User: The target is U6 snRNA-associated Sm-like protein LSm5.

Target sequence: MASQILPLELVDKCVGSKIWVVMKGEKEFSGTLVGFDDYVNMVLEDVTEYDGSGEQVKLKKILLNGNNICMLIPGGFGEEGS

Starting antibody heavy (HC) and light (LC) variable domains, each numbered sequentially: VH: QVQLVQSGAEVKKPGSSVKVSCKASGYTFTDHIINWVRQAPGQGLEWMGWIDPTNGFAYYNPKFKGRVTITADKSTSTAYMELSSLRSEDTAVYYCARQNLPQLLDYWGQGTTVTVSS VL: DIVMTQSPDSLAVSLGERATINCRSSQSFVDDDGYTLLEWYQQKPGQPPKLLIYKVSNRASGVPDRFSGSGSGTDFTLTISSLQAEDVAVYYCFHVFNFLYTFGGGTKVEIK

Predicted starting complex, target first:
Amino acid sequence: MASQILPLELVDKCVGSKIWVVMKGEKEFSGTLVGFDDYVNMVLEDVTEYDGSGEQVKLKKILLNGNNICMLIPGGFGEEGS
Amino acid sequence: QVQLVQSGAEVKKPGSSVKVSCKASGYTFTDHIINWVRQAPGQGLEWMGWIDPTNGFAYYNPKFKGRVTITADKSTSTAYMELSSLRSEDTAVYYCARQNLPQLLDYWGQGTTVTVSS
Amino acid sequence: DIVMTQSPDSLAVSLGERATINCRSSQSFVDDDGYTLLEWYQQKPGQPPKLLIYKVSNRASGVPDRFSGSGSGTDFTLTISSLQAEDVAVYYCFHVFNFLYTFGGGTKVEIK
Repeated sequence: MASQILPLELVDKCVGSKIWVVMKGEKEFSGTLVGFDDYVNMVLEDVTEYDGSGEQVKLKKILLNGNNICMLIPGGFGEEGS
Repeated sequence: QVQLVQSGAEVKKPGSSVKVSCKASGYTFTDHIINWVRQAPGQGLEWMGWIDPTNGFAYYNPKFKGRVTITADKSTSTAYMELSSLRSEDTAVYYCARQNLPQLLDYWGQGTTVTVSS
Repeated sequence: DIVMTQSPDSLAVSLGERATINCRSSQSFVDDDGYTLLEWYQQKPGQPPKLLIYKVSNRASGVPDRFSGSGSGTDFTLTISSLQAEDVAVYYCFHVFNFLYTFGGGTKVEIK
């Protein structure tokens, strides 16, 4: 069984910083972590969404369901060439 | 263009400390984590830790915990790695590398040779 | 703790022939979704490492198509389909899982 490695203490250190979230499936998100709850449902701002095709979608704010999170990587997508 | 320029070579005695700098340019410094990686002579690459320049939070390879301190100065766009209580085994080239997606370590500094000898 | 084990430690291959490098992780962190952040780096003598492959099988910009990556679970492979003189280097796999990053021990590729 895949377990989410979700040490809440480490997630808390990311509040106010960019994170990269890998969701079950092929969707990935980068954005500033605004907050999260005990189930690691999290709100991101200034979000870039990546699907499996490499297409990027900009979003202002999203809510991610913690049950669908596969991996959290500190730091986010740089705005290369922006 | 993205560049990471590191401080020059250092020769140190056992028991002392070394602080290596990594000056970033060509991008917004706070948008990217900086990693530190070392390589002893004839050996492989060893990941030491990273820092988020936004808030100064650093995360370390447990192997180095207690001896390494990674910091960042937003005003000069410079990351630092300080290694204390130096031993001869710490003789290595020390690299900084920028973290990005989807390529994690996309730009590397030129390396800083640190020699620890009595 | 994740250990990344590369094999062989060194490899001699004739020009134009195939070189195959293996990387094994001590644990699998991806179950049914197959998602793995595994990369390959090339380091030529006297130079910093250079990214070749990310997300198991994607070539970084400017990397020739003779380089390919594959694998899943705990076993991963870097293949150089037709070795060139400029491919003499040490190759490292690199594993990312959340906050922890781990390099393999390296594989030196030489011309036979």

Expert: Every structure and outcome here is a computed prediction, with no experiment to confirm it.

User: The first trial combines HC p.Arg98Asn with LC p.Asp31Gly and p.Phe99Leu. Arg98 forms a salt bridge with target Glu80, Asp31 grazes target Met1, and Phe99 rests on target Leu10, Cys14 and Pro74. Would you expect a looser hold?

Expert: Yes, the predicted hold is far looser, so the starting design stays. No reliable pose emerges, and no single swap can be blamed.

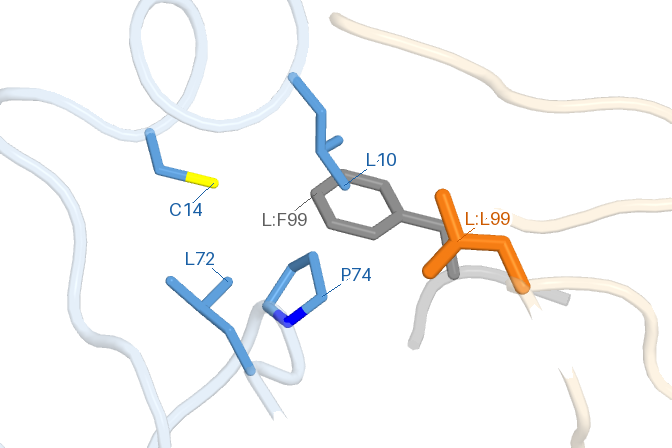
LC p.Phe99Leu near target Leu10, Cys14 and Pro74, with the old side chain gray, the new one orange and target residues blue. These views use one predicted model apiece and draw its polar contacts as dashes; only those that persist from model to model count as bonds in the text.

User: LC Tyr35 lies against target Val22 and Glu28, hydrogen-bonding to the latter. Does p.Tyr35Arg give the target a stronger partner?

Expert: Yes, a stronger predicted partner, and this becomes the best design so far. Arg35 meets target Cys70 instead, while HC Leu101 gains target Gly75 and Gly76. The benefit may come from the interface resettling, since no salt bridge from Arg35 explains it.

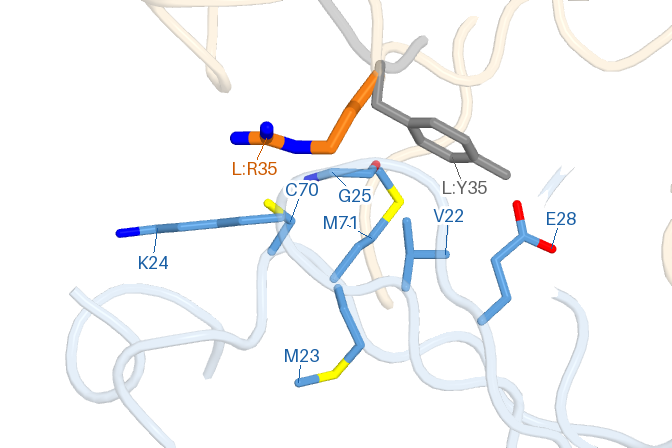
LC p.Tyr35Arg near target Val22, Glu28 and Cys70.

User: Should HC p.His32Tyr, p.Leu101Arg and p.Gln103Thr go into affinity maturation? His32 brushes target Gly78, Leu101 contacts target Trp20, Ile73 and Gly75 through Phe77, and Gln103 has no lasting contact.

Expert: No, together they are predicted to undermine binding badly. The model finds no dependable pose to show why.

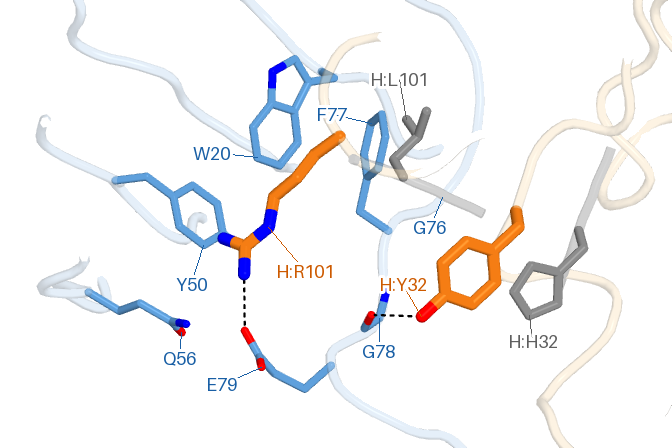
HC p.Leu101Arg and p.His32Tyr near target Trp20, Phe77 and Gly78.

User: Would HC p.Leu101Asn with LC p.Arg35Lys and p.Phe99Ile loosen the hold? They replace contacts around target Trp20, at Cys70, and with Leu6, Leu10, Cys14 and Pro74, respectively.

Expert: Yes, it loosens in the model, so they are dropped. Asn101 hydrogen-bonds to the target backbone from Pro74 to Gly76, and Lys35 to that of Met23 and Gly25. Ile99 keeps only target Leu10, and that lost packing may outweigh the new bonds.

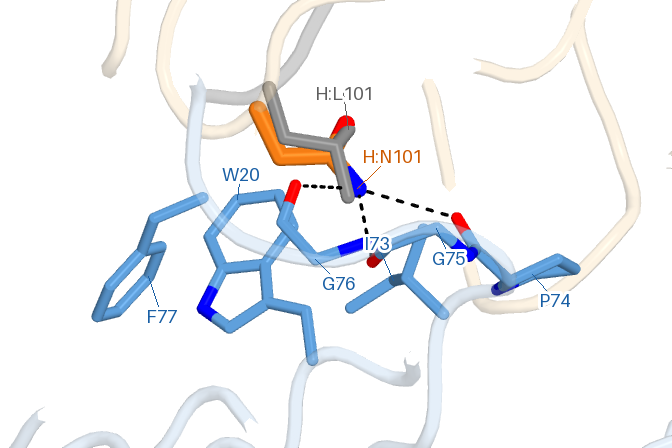
HC p.Leu101Asn near target Trp20 and Ile73 through Phe77.

User: Do HC p.His32Tyr and p.Leu101Arg make a stronger partner with LC p.Leu100Phe? His32 still skims target Gly78, Leu101 sits by target Trp20, and Leu100 makes no steady contact.

Expert: Yes, the predicted partner is stronger, and all three carry forward. Tyr32 meets target Phe77 and Gly78. Arg101 lies against target Trp20, Tyr50 and Gly76 and forms a salt bridge with Glu28, plausibly suiting an aromatic patch beside an acid. Phe100 stays off the target. The contrast with the third trial suggests that HC Thr103 hurts, LC Phe100 helps indirectly, or both.

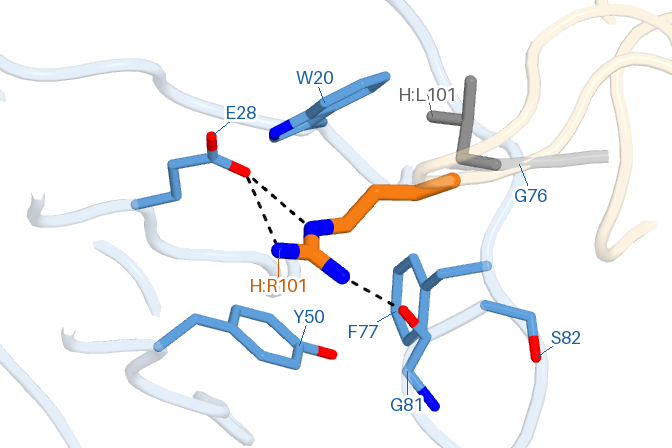
HC p.Leu101Arg near target Trp20, Glu28 and Tyr50.

User: Should HC p.Arg101Ala and p.Pro102Ile go into maturation? Arg101 has those contacts, and Pro102 grazes target Trp20.

Expert: No, predicted binding falls sharply. Ala101 keeps target Trp20 but cannot reach Glu28 or Tyr50, while Ile102 meets target Phe77 and Glu80. Losing the salt bridge or the proline's rigidity could be responsible.

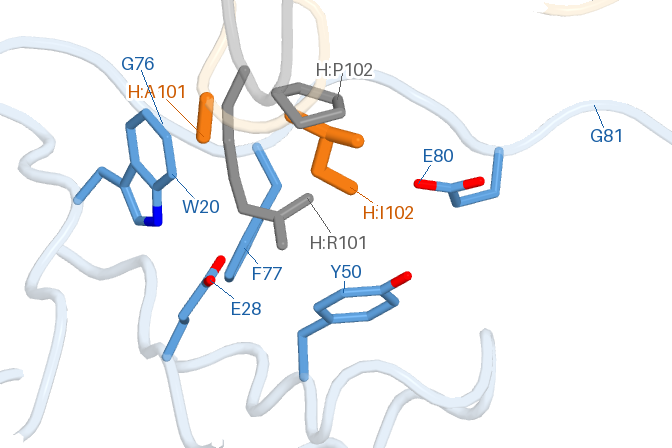
HC p.Arg101Ala and p.Pro102Ile near target Trp20, Glu28 and Phe77.

User: Neither HC Asp106 nor Tyr107 consistently touches the target. Would p.Asp106Leu with p.Tyr107Lys loosen the hold?

Expert: No, the predicted hold tightens, making this the best design so far. Leu106 rests against target Glu79, and Lys107 just reaches it. HC Tyr32 and Arg101 gain hydrogen bonds to the target backbone at Gly78 and Phe77. Removing an acid and adding a base probably suits this acidic tail, though the swaps are not separated.

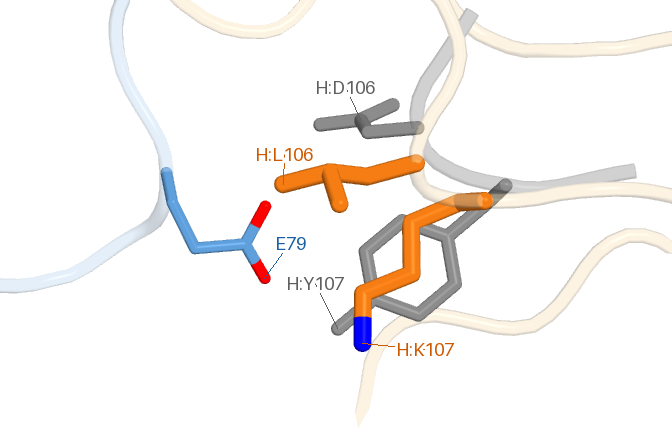
HC p.Asp106Leu and p.Tyr107Lys near target Glu79.

User: LC Asp32 brushes target Lys24, and LC Gly34 has no stable contact. Do p.Asp32Val and p.Gly34Ser give a stronger partner?

Expert: No, a roughly equivalent one in the prediction, so neither is kept. Neither new residue engages the target, suggesting these positions are peripheral.

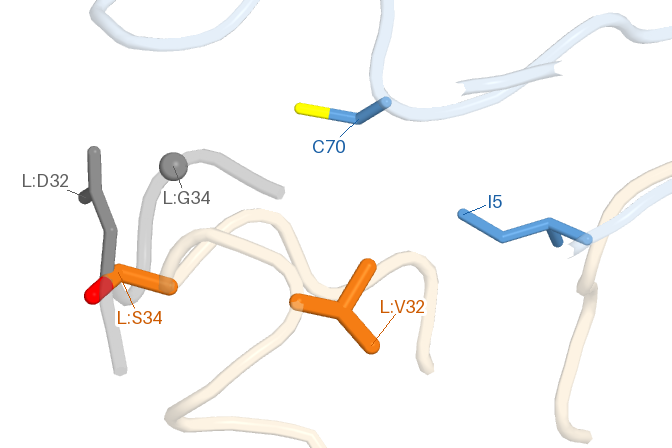
LC p.Asp32Val and p.Gly34Ser with target Ile5 and Cys70, the old binder overlaid on the new pose.

User: Should LC p.Phe99Leu go into maturation by itself? Phe99 contacts target Leu6, Leu10, Cys14 and Pro74.

Expert: No, it is predicted to undermine binding severely. Leu99 retains only target Leu10, as isoleucine does. The broad ring apparently spans a hydrophobic patch that smaller branched chains cannot cover, which may also contribute to the first trial's result.

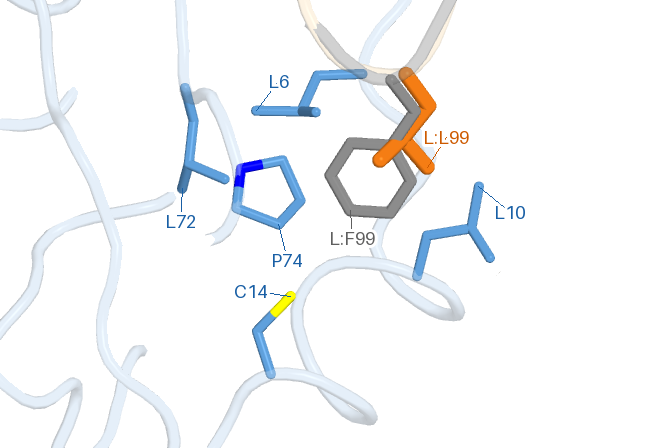
LC p.Phe99Leu near target Leu6, Leu10, Cys14 and Pro74.

User: Would LC p.Phe29Tyr with p.Phe97Ile loosen the hold? Phe29 has no regular contact, while Phe97 leans on target Gln4 and Met71.

Expert: Yes, the computed hold loosens, and both are discarded. Both new residues contact target Ile5, but position 97 loses target Gln4 and Met71. An aromatic ring may fit better against that methionine.

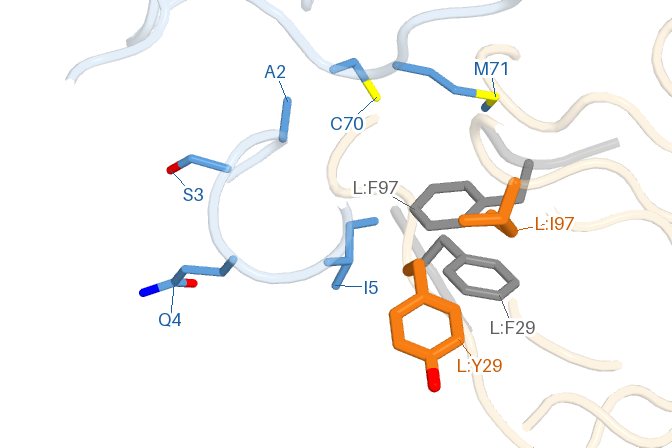
LC p.Phe97Ile and p.Phe29Tyr near target Gln4, Ile5 and Met71.

User: Do HC p.Arg101Phe and LC p.Asn98Val give a stronger partner? Arg101 bridges to target Glu28 beside Trp20. Asn98 touches target Leu6 and Met71 and hydrogen-bonds to the backbone of Leu72.

Expert: No, a far weaker predicted partner, without a trustworthy pose. Phenylalanine cannot form the salt bridge, nor can valine's side chain form the hydrogen bond, so either loss might matter.

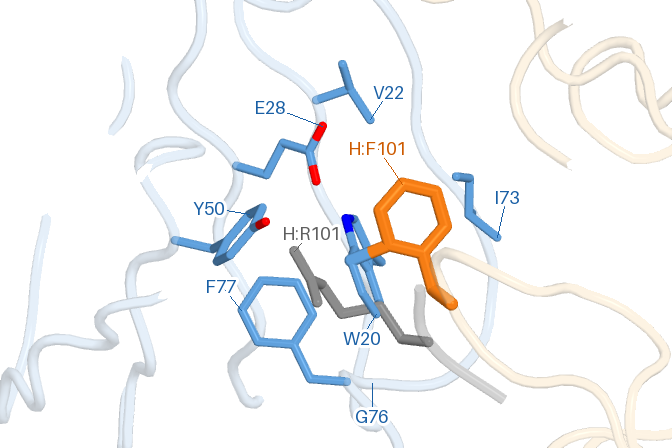
HC p.Arg101Phe near target Trp20, Glu28 and Tyr50.

User: Should LC p.Phe29Tyr, p.Arg35Leu and p.Val96Leu go into maturation? Phe29 is off the target, Arg35 contacts target Lys24 and Cys70, and Val96 contacts target Ile73.

Expert: No, modelled binding drops steeply. Tyr29 makes no steady contact, Leu96 keeps target Ile73, and Leu35 moves to target Val22 and Glu28. The pose shifts, and HC Arg101 loses its backbone bond to target Phe77. The swaps may jointly disturb how the antibody sits.

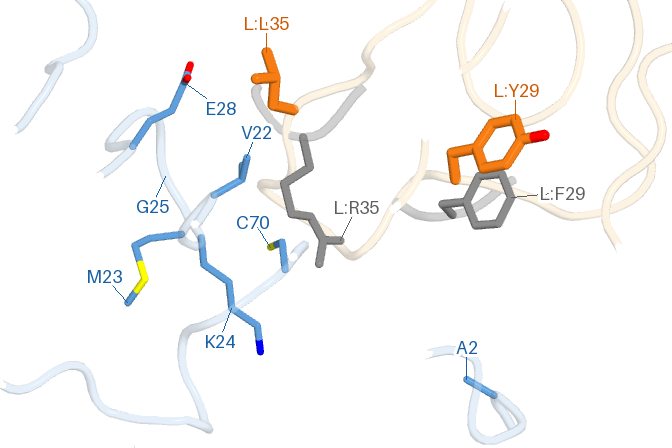
LC p.Arg35Leu and p.Phe29Tyr near target Val22, Glu28 and Cys70.

User: Would HC p.Asp52Leu and p.Arg98Thr with LC p.Phe29Val loosen the hold? Asp52 hydrogen-bonds to target Ser17, Arg98 now pairs with target Glu79, and Phe29 has no firm contact.

Expert: Yes, it is predicted to loosen greatly. Leu52 lies against target Cys14 and Ser17 without the hydrogen bond, Thr98 and Val29 make no lasting contact, and the pose moves. Lost polar anchoring is a likely cause.

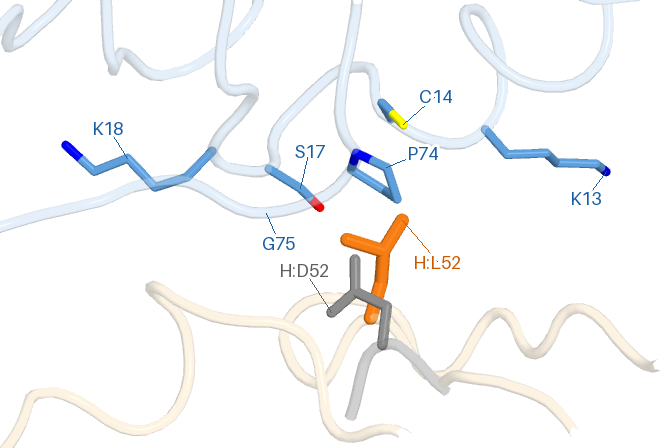
HC p.Asp52Leu near target Cys14 and Ser17.

User: HC Tyr27 grazes target Glu80, and HC Asp31 touches target Phe77. Do p.Tyr27Phe and p.Asp31Arg give a stronger partner?

Expert: No, predicted binding is about the same, so the best design so far stands. Phe27 has no steady contact, and Arg31 still touches target Phe77, which suggests that charge matters little there.

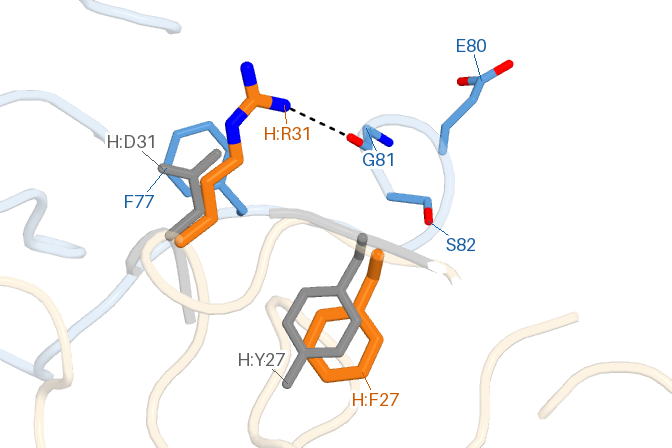
HC p.Asp31Arg and p.Tyr27Phe near target Phe77 and Glu80.

User: Should HC p.Trp50Tyr and p.Arg98Asp go into maturation? Trp50 sits against target Pro74, and Arg98 forms a salt bridge with target Glu79.

Expert: No, they are expected to weaken binding greatly. HC Tyr50 keeps target Pro74, but Asp98 loses the salt bridge, and HC Tyr32 loses target Phe77. An acid may repel the acidic tail, though the smaller ring could also contribute.

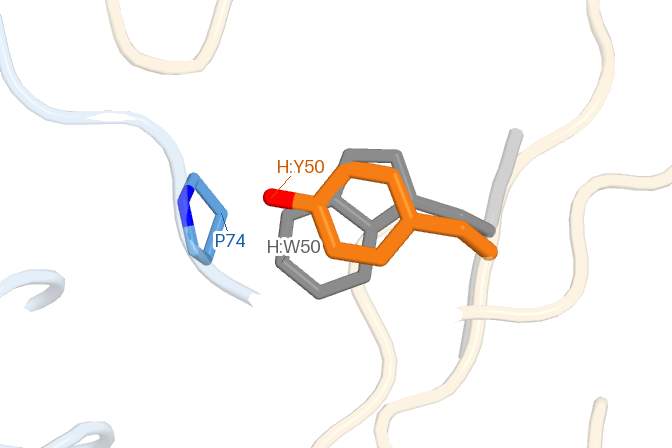
HC p.Trp50Tyr near target Pro74.

User: Would HC p.Asp52Pro alone loosen the hold? Asp52 hydrogen-bonds to target Ser17.

Expert: Yes, the modelled hold is much looser. Pro52 only skims target Lys13 and Ser17. Like leucine, it cannot make that side-chain hydrogen bond, which probably matters, and proline may also distort the loop.

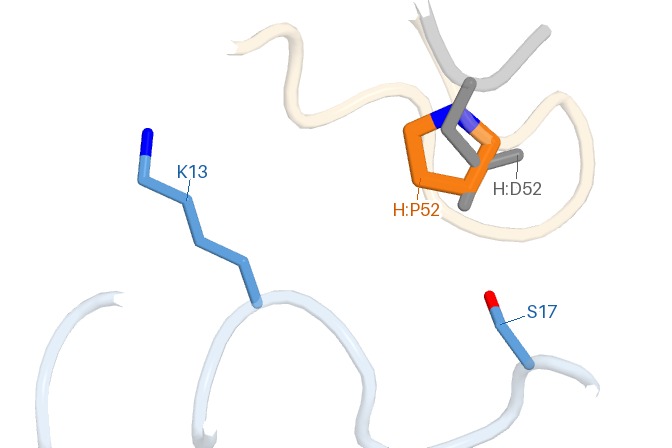
HC p.Asp52Pro near target Lys13 and Ser17.

User: Do HC p.Lys107Tyr and LC p.Leu37Tyr give a stronger partner? Lys107 brushes target Glu79, and Leu37 nestles against target Trp20, Met71 and Ile73.

Expert: No, a much weaker one by prediction. Tyr107 hydrogen-bonds to target Glu80, while Tyr37 adds target Val22 and a hydrogen bond to Glu28. However, HC Arg101 and Tyr32 lose contacts with target Phe77. The bulkier Tyr37 may crowd Arg101, or the lost positive charge may matter.

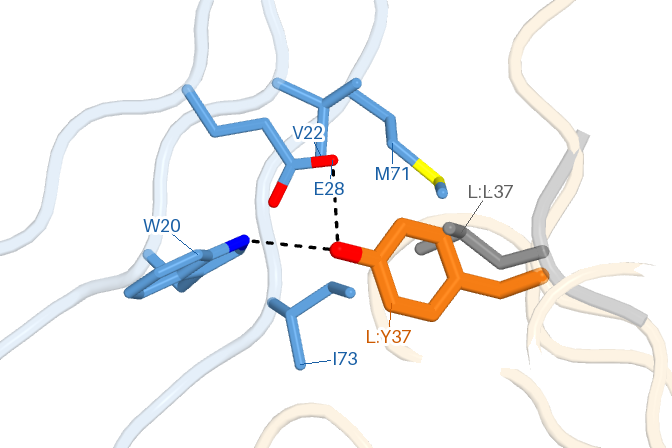
LC p.Leu37Tyr near target Trp20, Glu28, Met71 and Ile73.

User: LC Ser28 grazes target Met1. Should p.Ser28Arg go into maturation?

Expert: It is optional, since predicted binding is essentially unaffected, and it is not carried forward. Arg28 makes no steady contact, probably because it lies outside the interface.

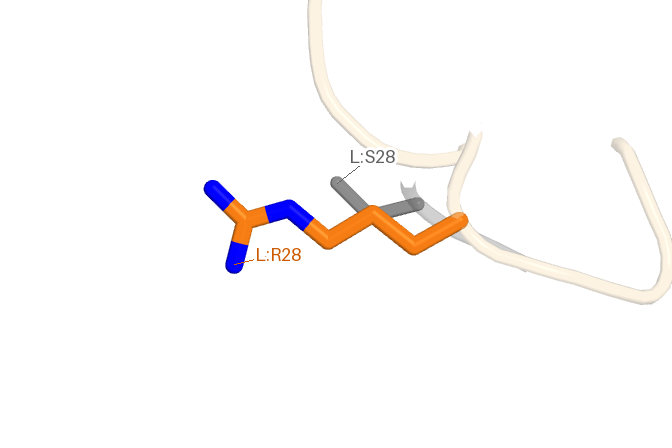
LC p.Ser28Arg, with no target residue close enough to draw.

User: Which design is best overall?

Expert: The one from the seventh trial, predicted to bind far better than the start. It carries HC p.His32Tyr, p.Leu101Arg, p.Asp106Leu and p.Tyr107Lys, plus LC p.Tyr35Arg and p.Leu100Phe.

Final sequences: VH: QVQLVQSGAEVKKPGSSVKVSCKASGYTFTDYIINWVRQAPGQGLEWMGWIDPTNGFAYYNPKFKGRVTITADKSTSTAYMELSSLRSEDTAVYYCARQNRPQLLLKWGQGTTVTVSS VL: DIVMTQSPDSLAVSLGERATINCRSSQSFVDDDGRTLLEWYQQKPGQPPKLLIYKVSNRASGVPDRFSGSGSGTDFTLTISSLQAEDVAVYYCFHVFNFFYTFGGGTKVEIK

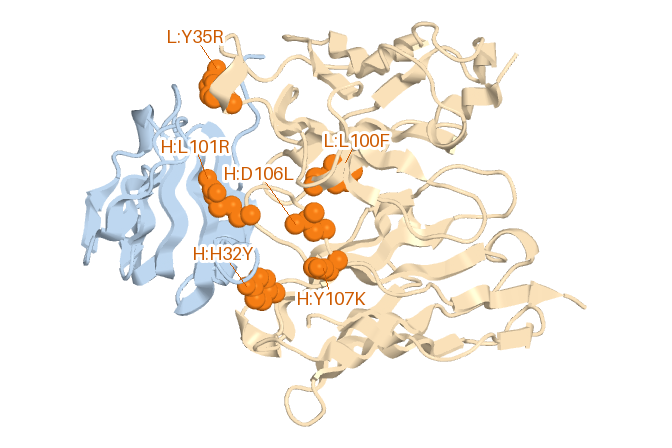
The final complex, with the target pale blue, the binder pale orange and the changed side chains as orange spheres.

User: What does this target want from a binder?

Expert: The predictions favor an aromatic ring at LC Phe99 over target Leu6, Leu10, Cys14 and Pro74, a hydrogen-bond acceptor at HC Asp52 facing target Ser17, and arginine over tyrosine at LC position 35 near target Cys70. Single swaps support each choice.

Less directly, combined swaps favor HC Arg101 by target Trp20 and Glu28. Along the target's tail they favor HC Tyr32 against Phe77, and HC Arg98, Leu106 and Lys107 near Glu79. They also support keeping LC Leu37 and Phe97 against target Met71, and LC Asn98 bonded to the backbone of target Leu72.

The predictions argue against branched aliphatic residues at LC position 99, nonpolar ones at HC position 52 and, more tentatively, acids facing the tail or extra bulk at LC position 37. Added hydrogen bonds do not guarantee better predicted binding when existing contacts are lost.